# Designing an antibody Fv against a Hyphomicrobiales endonuclease domain-containing protein

Our target is an endonuclease domain-containing protein from unclassified Hyphomicrobiales.

Target sequence: MLRFARQQRANAVNAETLIWREVRNRRCLGAKFQRQVPLGNFIVDFICFERRLIVEIDGPSHQSDAAARSDAGRDAWLEQEGFRVLRLPNDLVIGSPPLAVARIRSALGG

Starting Fv, numbered sequentially along each chain: VH: EVKLVESGGGLVKPGGSLKLSCAASGFTISSYSMSWVRQTADKRLEWVASIIVGGITFYSGSVKGRFTISRDIARNILYLQMSSLRSEDTAMYYCARSRFLNIRLEHWGQGTLVTVSS VL: DVVVTQTPLSLPVSLGDQASISCRSSEVKPEYNGKIFLEWYLQKPGQSPKLLIYKASNRFPGVPDRFSGSGSGTDFTLKISRVEAEDLGVYYCFDDRGTTFKFGGGTKLEIK

The predicted pose of the binder on its target:
Amino acid sequence: MLRFARQQRANAVNAETLIWREVRNRRCLGAKFQRQVPLGNFIVDFICFERRLIVEIDGPSHQSDAAARSDAGRDAWLEQEGFRVLRLPNDLVIGSPPLAVARIRSALGG
Amino acid sequence: EVKLVESGGGLVKPGGSLKLSCAASGFTISSYSMSWVRQTADKRLEWVASIIVGGITFYSGSVKGRFTISRDIARNILYLQMSSLRSEDTAMYYCARSRFLNIRLEHWGQGTLVTVSS
Amino acid sequence: DVVVTQTPLSLPVSLGDQASISCRSSEVKPEYNGKIFLEWYLQKPGQSPKLLIYKASNRFPGVPDRFSGSGSGTDFTLKISRVEAEDLGVYYCFDDRGTTFKFGGGTKLEIK
């Protein structure tokens, strides 16, 4: 249990770093992303305000029914604010960074 | 009842500085996006700056580098620190409240007048 | 840099007339999840501006249904089906592009 929990935290940090390297400094279709942005009582992994895009990296804990309902409620609220929420599975980001970036580029309209 | 009261306006010479305040009541400013909007004598409106939930700030090109938007969450006050003032900064300055992430200016104060003249 | 142009600058009307105010952006307004972020405000004499229309076509609560907004691309319109005295003042469109925001120059609705 402890080794699995530490591995999941390490994978999430690595996935965030991989995405940040690709989106920082307007590297992805000129979009300005900011990371770890508090929005009320939650924190989003990446947000581009000018394109109204949020990118979230989901670990395995987001697969439970309770996590899915909480995410769906938050996502619906953000979509009422005009934001698109792109959720990337952690394993996708680690296992195929080019595919993860391609999904971000597609969400930006590229 | 949502209430926004601006203060701190006045007469200042070009190159001078001035700090505007907006006292908010009826809501917690950290839960909303807050903006400054100015109106010149010819009635044109210009968006000046915004601070959104989470503290991210945006500035119009005309004031970027000279003005700073900030807030005191504990006192529920929004600020606009103005520096290197120019005659074209002469305007009525409004404080406005928006939705959480959008700059939809749903509530406005009554304004405070800033006059920049030599 | 985006330029937002309103026409006309002054719109004299008789009470009961239909009024139409145009807002043109120099660049196509982007859509975000099928939504266009363009607002309309009214400033009555001696008052602060007040929100009328948000997201191009949605009336803010309390706004009478004689006000309607429409448009896409670069061209947006505010219509008032039957002008009343309380509608007089200056109308502004507001071009929201996420991190930059521009008001139109204003349209004064006034009695002939």

Every structure and outcome we discuss is computed rather than measured.

## Round 1: VH G54L / VL T99R

We begin with VH Gly54, which grazes target Pro38, and VL Thr99, which rests against target Phe49 and Glu50. In our computational screen, G54L/T99R is predicted to weaken binding greatly. No reliable pose emerges. Both mutations add bulk, so crowding is plausible, but we cannot tell their effects apart.

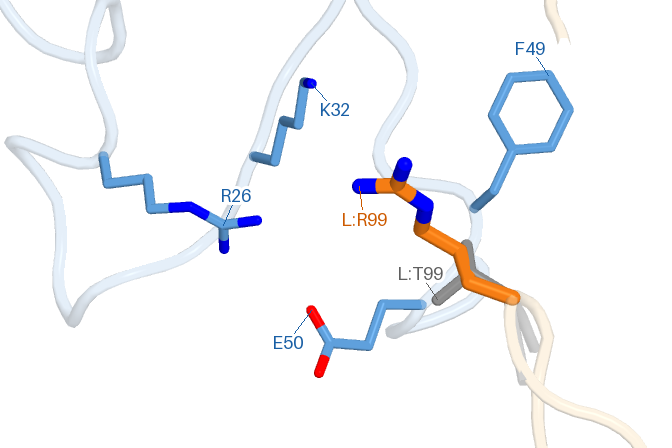
VL T99R with target Arg26, Lys32, Phe49 and Glu50, showing the old side chain in gray, the new one in orange and target residues in blue. In every panel, a dashed line is a polar contact in that particular model; only those that persist from model to model count as bonds in the text.

## Round 2: VL G98D

VL Gly98 lies just within reach of target Phe49, Glu50 and Arg52. G98D is predicted to be highly unfavorable for binding, and the complex has no dependable arrangement. Perhaps the loop needs glycine's flexibility, or there is no room for a side chain here.

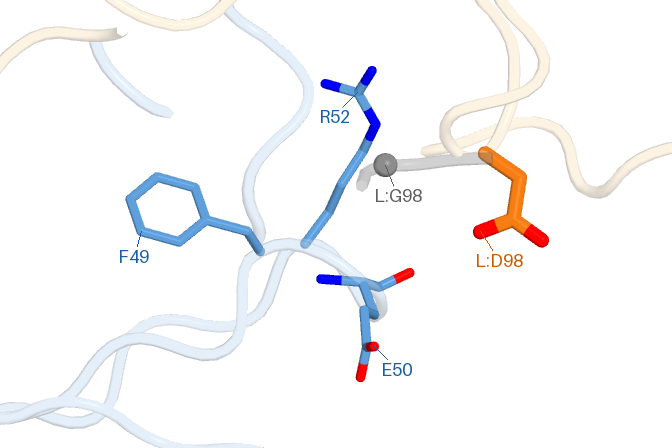
VL G98D with target Phe49, Glu50 and Arg52.

## Round 3: VH I56Y / VL Y32Q

VH Ile56 sits against target Gln34, Val37 and Phe49. VL Tyr32 hydrogen-bonds to the target's Glu50 backbone and leans on its Arg51 and Arg52. The model says I56Y/Y32Q strengthens the interface, and this becomes the current lead.

VH Tyr56 keeps the packing and adds a hydrogen bond to target Gln34. VL Gln32 keeps the backbone bond and gains one to target Arg52, while neighboring VL Asn33 now bonds to the target backbone at Arg52 and Gly82. Either mutation, or both, could account for the gain.

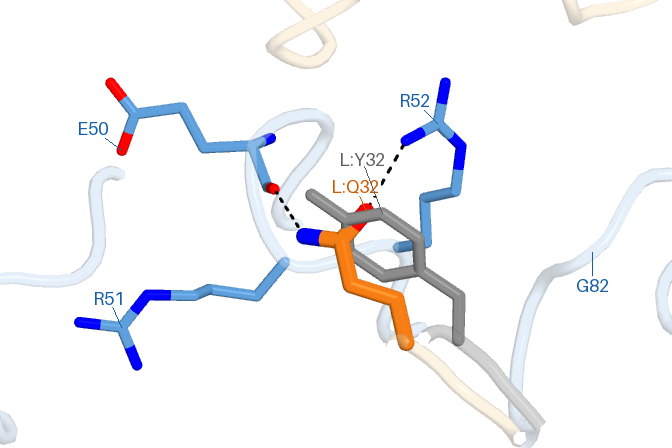
VL Y32Q with target Glu50, Arg51, Arg52 and Gly82.

## Round 4: VL N33W/R97S

Besides making those backbone bonds, VL Asn33 touches target Arg84. VL Arg97 only brushes target Glu50. The N33W/R97S variant probably binds far less strongly, by our prediction, and yields no trustworthy pose. Tryptophan is unlikely to reproduce a small amide's hydrogen bonds, though losing the arginine may also matter.

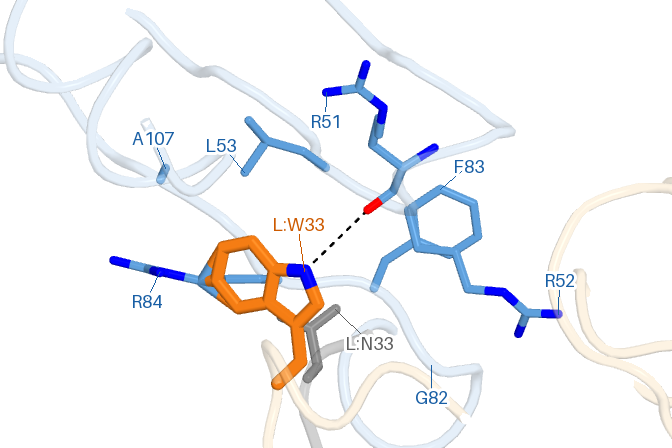
VL N33W with target residues including Arg52, Gly82 and Arg84.

## Round 5: VH G54N / VL N33F

VH Gly54 skims target Pro38 and Gly40, and VL Asn33 holds the target backbone at Arg52 and Gly82. Our screen predicts that G54N/N33F weakens binding.

VH Asn54 makes only glancing contact with target Val37, Pro38 and Phe49. VL Phe33 still touches target Arg84, but its ring cannot make the backbone bonds. Their loss is a likely cost, although the VH mutation may contribute.

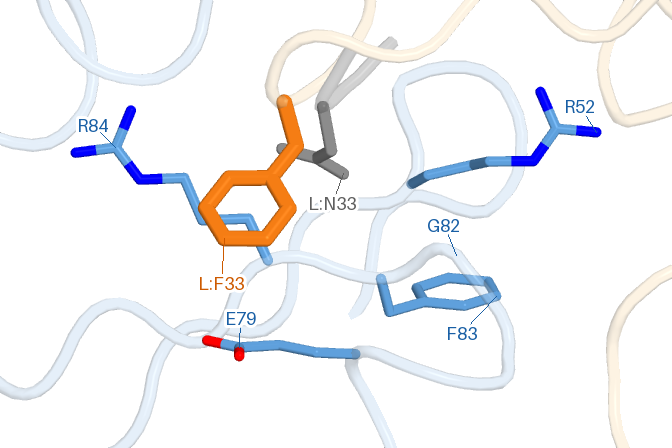
VL N33F with target residues including Arg52, Gly82 and Arg84.

## Round 6: VL N33D/G98R

Here VL Asn33, with its bonds to the target backbone, changes alongside VL Gly98, at the fringe of target Phe49, Glu50 and Arg52. N33D/G98R is computed to be very unfavorable for binding, with no convincing pose. Aspartate has asparagine's shape but lacks its hydrogen-bond donor, and arginine may overfill the glycine site. Either could explain the result.

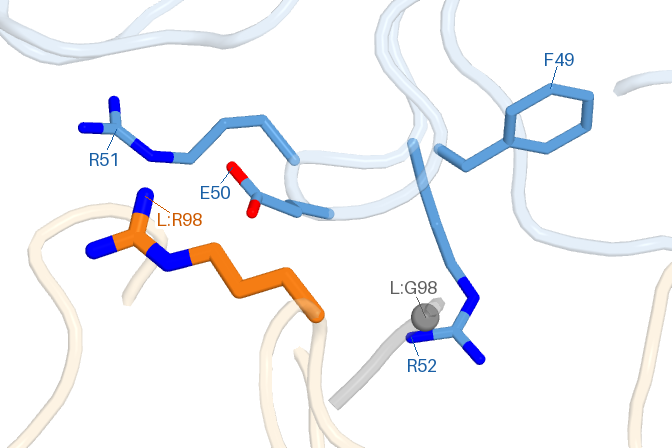
VL G98R, overlaid on the earlier design's pose, with target Phe49, Glu50, Arg51 and Arg52.

## Round 7: VH V53A

In the current lead, VH Val53 makes only faint contact with target Pro38, Leu39 and Gly40. The model says V53A strengthens the interface, so we carry it forward.

VH Ala53 just grazes target Gly40, and the contacts do not explain the gain. A smaller side chain may let its neighbors settle more comfortably.

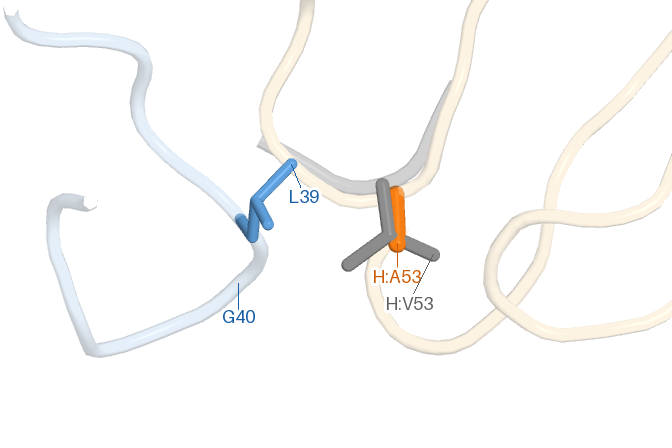
VH V53A with target Leu39 and Gly40.

## Round 8: VH F100I / VL T99R

VH Phe100 nestles against target Leu39, Gly40, Trp77 and Glu81, and its backbone hydrogen-bonds to that glutamate. VL Thr99 touches target Phe49. The F100I/T99R variant is expected to bind much less strongly, and no reliable pose is found. Isoleucine may cover this patch less well than a flat ring, but the accompanying arginine clouds that reading.

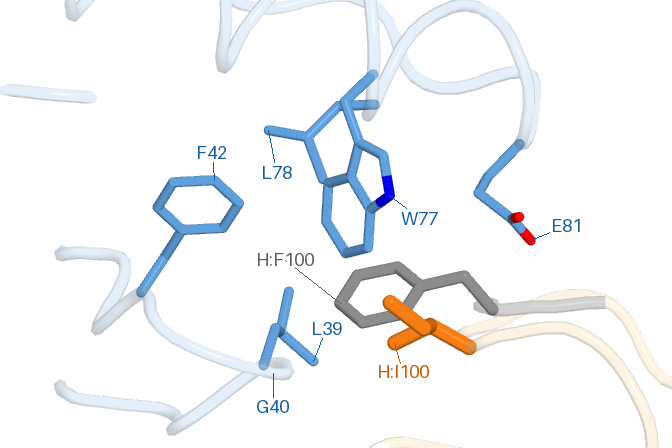
VH F100I with target residues including Leu39, Gly40, Trp77 and Glu81.

## Round 9: VL T99R

Now we change only VL Thr99, the residue against target Phe49. In our screen, T99R is predicted to weaken binding sharply, again without a credible pose. The long, positive side chain seems a poor fit here. Since it does this much alone, rounds 1 and 8 tell us little about its partner mutations.

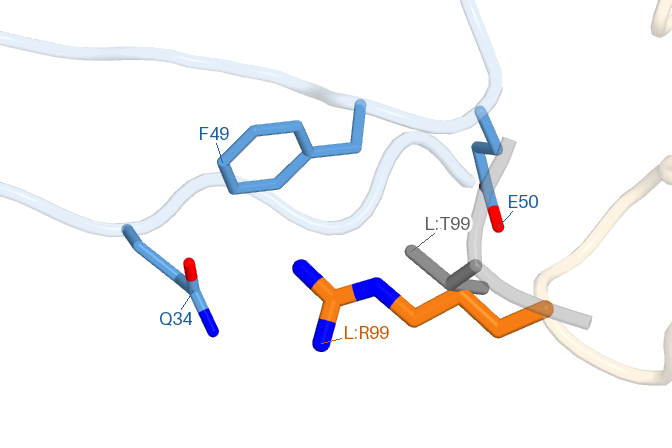
VL T99R with target Gln34, Phe49 and Glu50.

## Round 10: VL Q32Y

This mutation restores the original tyrosine in place of VL Gln32, which bonds to target Arg52 and the Glu50 backbone. Q32Y is predicted to be strongly unfavorable for binding.

The tyrosine keeps the Glu50 bond and lies against target Arg51 and Arg52, while VL Phe37 gains contact with target Glu81 and Gly82. But VL Asn33 loses its backbone bonds, and VH Phe100 loses its bond to target Glu81. The large ring may hold its neighbors out of position, which suggests that Y32Q contributed in round 3.

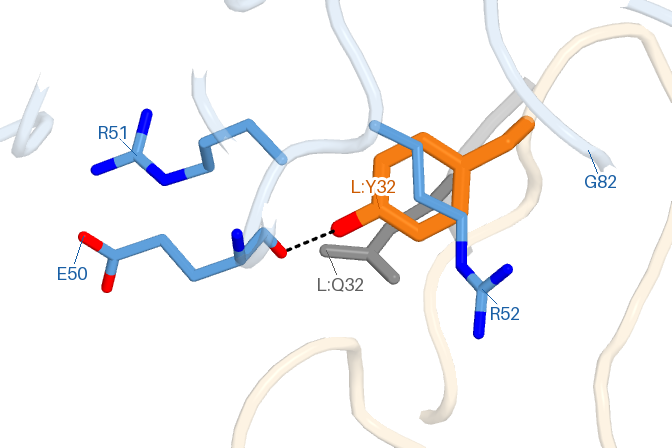
VL Q32Y with target Glu50, Arg51, Arg52 and Gly82.

## Round 11: VL N33Q/G98F

We return to VL Asn33, bonded to the target backbone at Arg52 and Gly82, and VL Gly98, lightly touching target Phe49, Glu50 and Arg52. The model says N33Q/G98F severely weakens the interface, and it offers no dependable pose. Glutamine may place its amide too far out, while phenylalanine may crowd the glycine site.

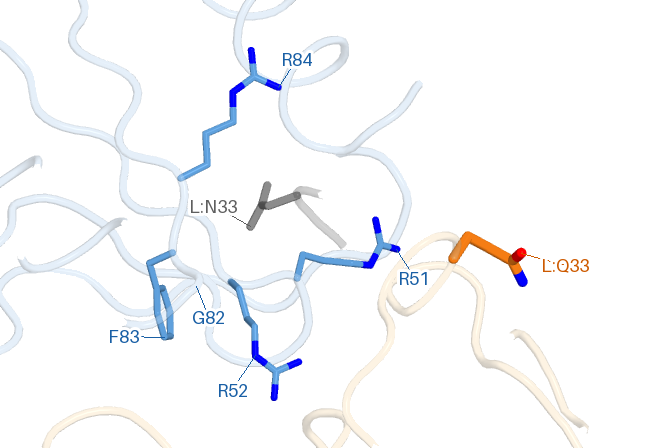
VL N33Q, overlaid on the earlier design's pose, with target residues including Arg52, Gly82 and Arg84.

## Round 12: VH F58T / VL T99S

VH Phe58 and VL Thr99 both rest on target Phe49. The F58T/T99S variant probably binds far less strongly, according to the calculation.

VH Thr58 has no consistent target contact, and VL Ser99 merely brushes target Glu50. VL Phe37 picks up target Gly82, but VH Tyr56 loses its hold on target Gln34 and Val37, and VH Phe100 stops packing against target Glu81. Shrinking both residues around Phe49 seems to loosen the wider interface.

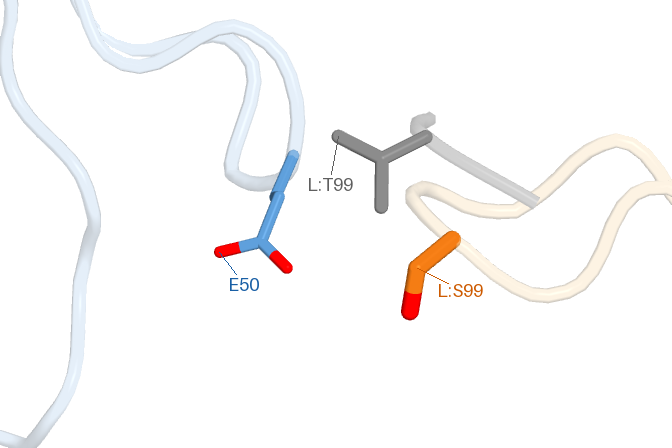
VL T99S with target Glu50, the old binder overlaid on the new pose.

## Round 13: VH F100L / VL T99R

VH Phe100 spans target Leu39, Gly40, Trp77 and Glu81, while VL Thr99 meets target Phe49. Our screen predicts that F100L/T99R weakens binding substantially.

The pose shifts, and VH Leu100 retains only target Leu39. VL Arg99 forms a salt bridge with target Glu50 but also approaches the like-charged target Arg26. Some new packing appears elsewhere, yet VH Tyr56 loses target Gln34 and Val37. A new salt bridge apparently cannot make up for the disruption, and with Arg99 present we cannot judge the leucine separately.

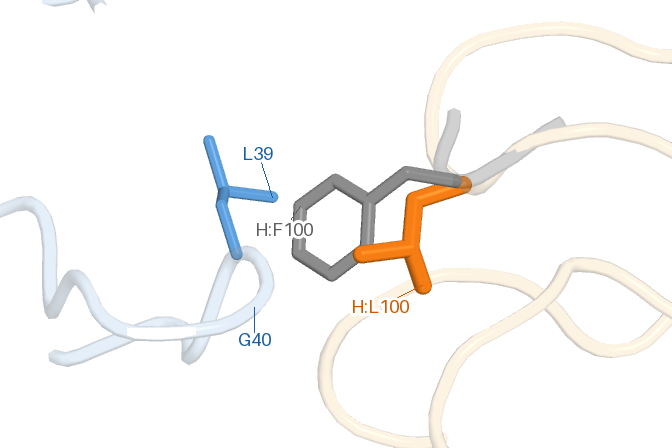
VH F100L with target Leu39 and Gly40, the old binder overlaid on the new pose.

## Round 14: VH N102Y / VL T99D

VH Asn102 hydrogen-bonds to target Glu81 through both backbone and side chain, and VL Thr99 sits on target Phe49. N102Y/T99D is predicted to be favorable for binding and becomes the current lead.

VH Tyr102 keeps the bond from its backbone and packs against target Glu81, while VL Phe37 gains target Gly82. VL Asp99 gives up the Phe49 contact and lies near target Glu50, a like charge, so its contacts offer no explanation. The added packing may outweigh that repulsion, but neither mutation is tested alone.

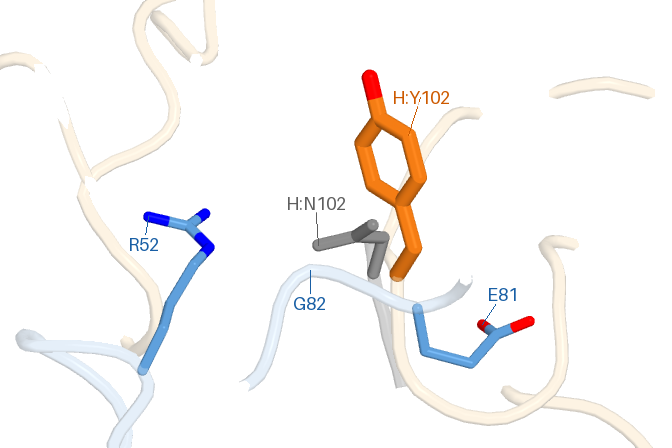
VH N102Y with target Arg52, Glu81 and Gly82.

## Round 15: VL Q32L

VL Gln32 still bonds to target Arg52 and the Glu50 backbone. The model says Q32L leaves the interface about as strong, so we keep glutamine.

VL Leu32 trades those bonds for packing against target Arg51 and Arg52, whose long side chains offer some nonpolar surface. Set beside round 10, this suggests that moderate size matters more here than hydrogen bonding.

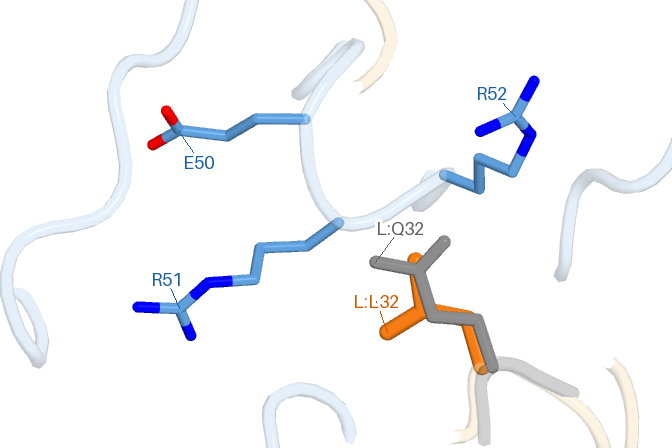
VL Q32L with target Glu50, Arg51 and Arg52.

## Round 16: VH F58M / VL N33Q

VH Phe58 rests on target Phe49, and VL Asn33 engages target Arg52, Gly82 and Arg84. The F58M/N33Q variant is expected to bind less strongly, so the current lead stands.

Neither new residue keeps a consistent target contact. Both preserve the old side chain's general chemistry, so shape and reach probably matter, though we cannot divide the loss between them.

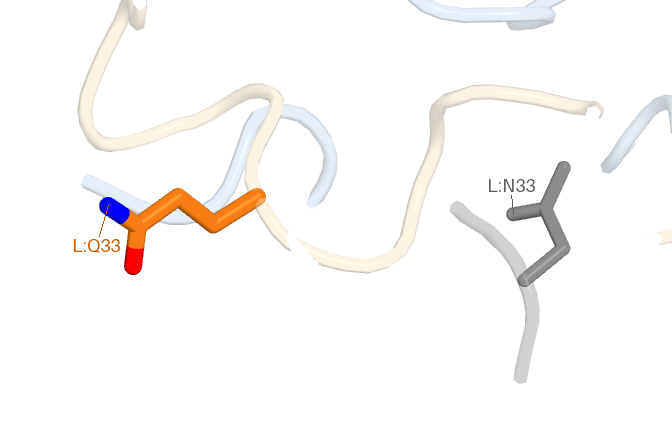
VL N33Q, with the old binder overlaid on the new pose and no target residue near enough to draw.

## What this target wants from a binder

Our best design comes from round 14 and carries VH V53A/I56Y/N102Y and VL Y32Q/T99D. Its interface is modelled with confidence, and it is predicted to bind far better than the starting Fv.

Final sequence: VH: EVKLVESGGGLVKPGGSLKLSCAASGFTISSYSMSWVRQTADKRLEWVASIIAGGYTFYSGSVKGRFTISRDIARNILYLQMSSLRSEDTAMYYCARSRFLYIRLEHWGQGTLVTVSS VL: DVVVTQTPLSLPVSLGDQASISCRSSEVKPEQNGKIFLEWYLQKPGQSPKLLIYKASNRFPGVPDRFSGSGSGTDFTLKISRVEAEDLGVYYCFDDRGDTFKFGGGTKLEIK

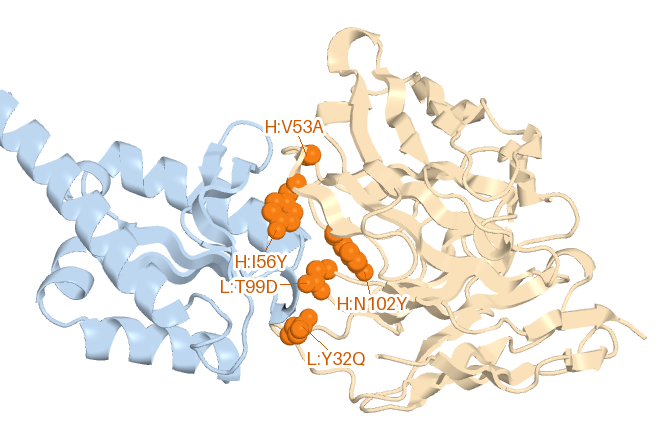
The final complex, with the target pale blue, the binder pale orange and side chains that differ from the start as orange spheres.

The predictions favor hydrophobic and aromatic cover for target Phe49, supplied by VH Ile52, Tyr56 and Phe58, with the tyrosine also bonding to target Gln34. Nearby, they prefer a small alanine at VH 53.

They also favor enclosing target Glu81, with a salt bridge from VH Arg99 and backbone bonds from VH Phe100, Leu101 and Tyr102. Phe100 and Leu101 cover the adjoining hydrophobic patch, which includes target Leu39, Phe42, Trp77 and Phe83.

Around target Arg52, the favored arrangement is a salt bridge from VL Asp96, packing from VL Phe37, a medium-sized glutamine or leucine at VL 32, and the short amide of VL Asn33 reaching the target backbone.

The predictions argue most directly against tyrosine at VL 32, aspartate at VL 98 and arginine at VL 99. Every variant replacing VL Asn33 or VH Gly54, Phe58 or Phe100 also fares worse, but always with a second mutation, so keeping those residues is the more tentative advice.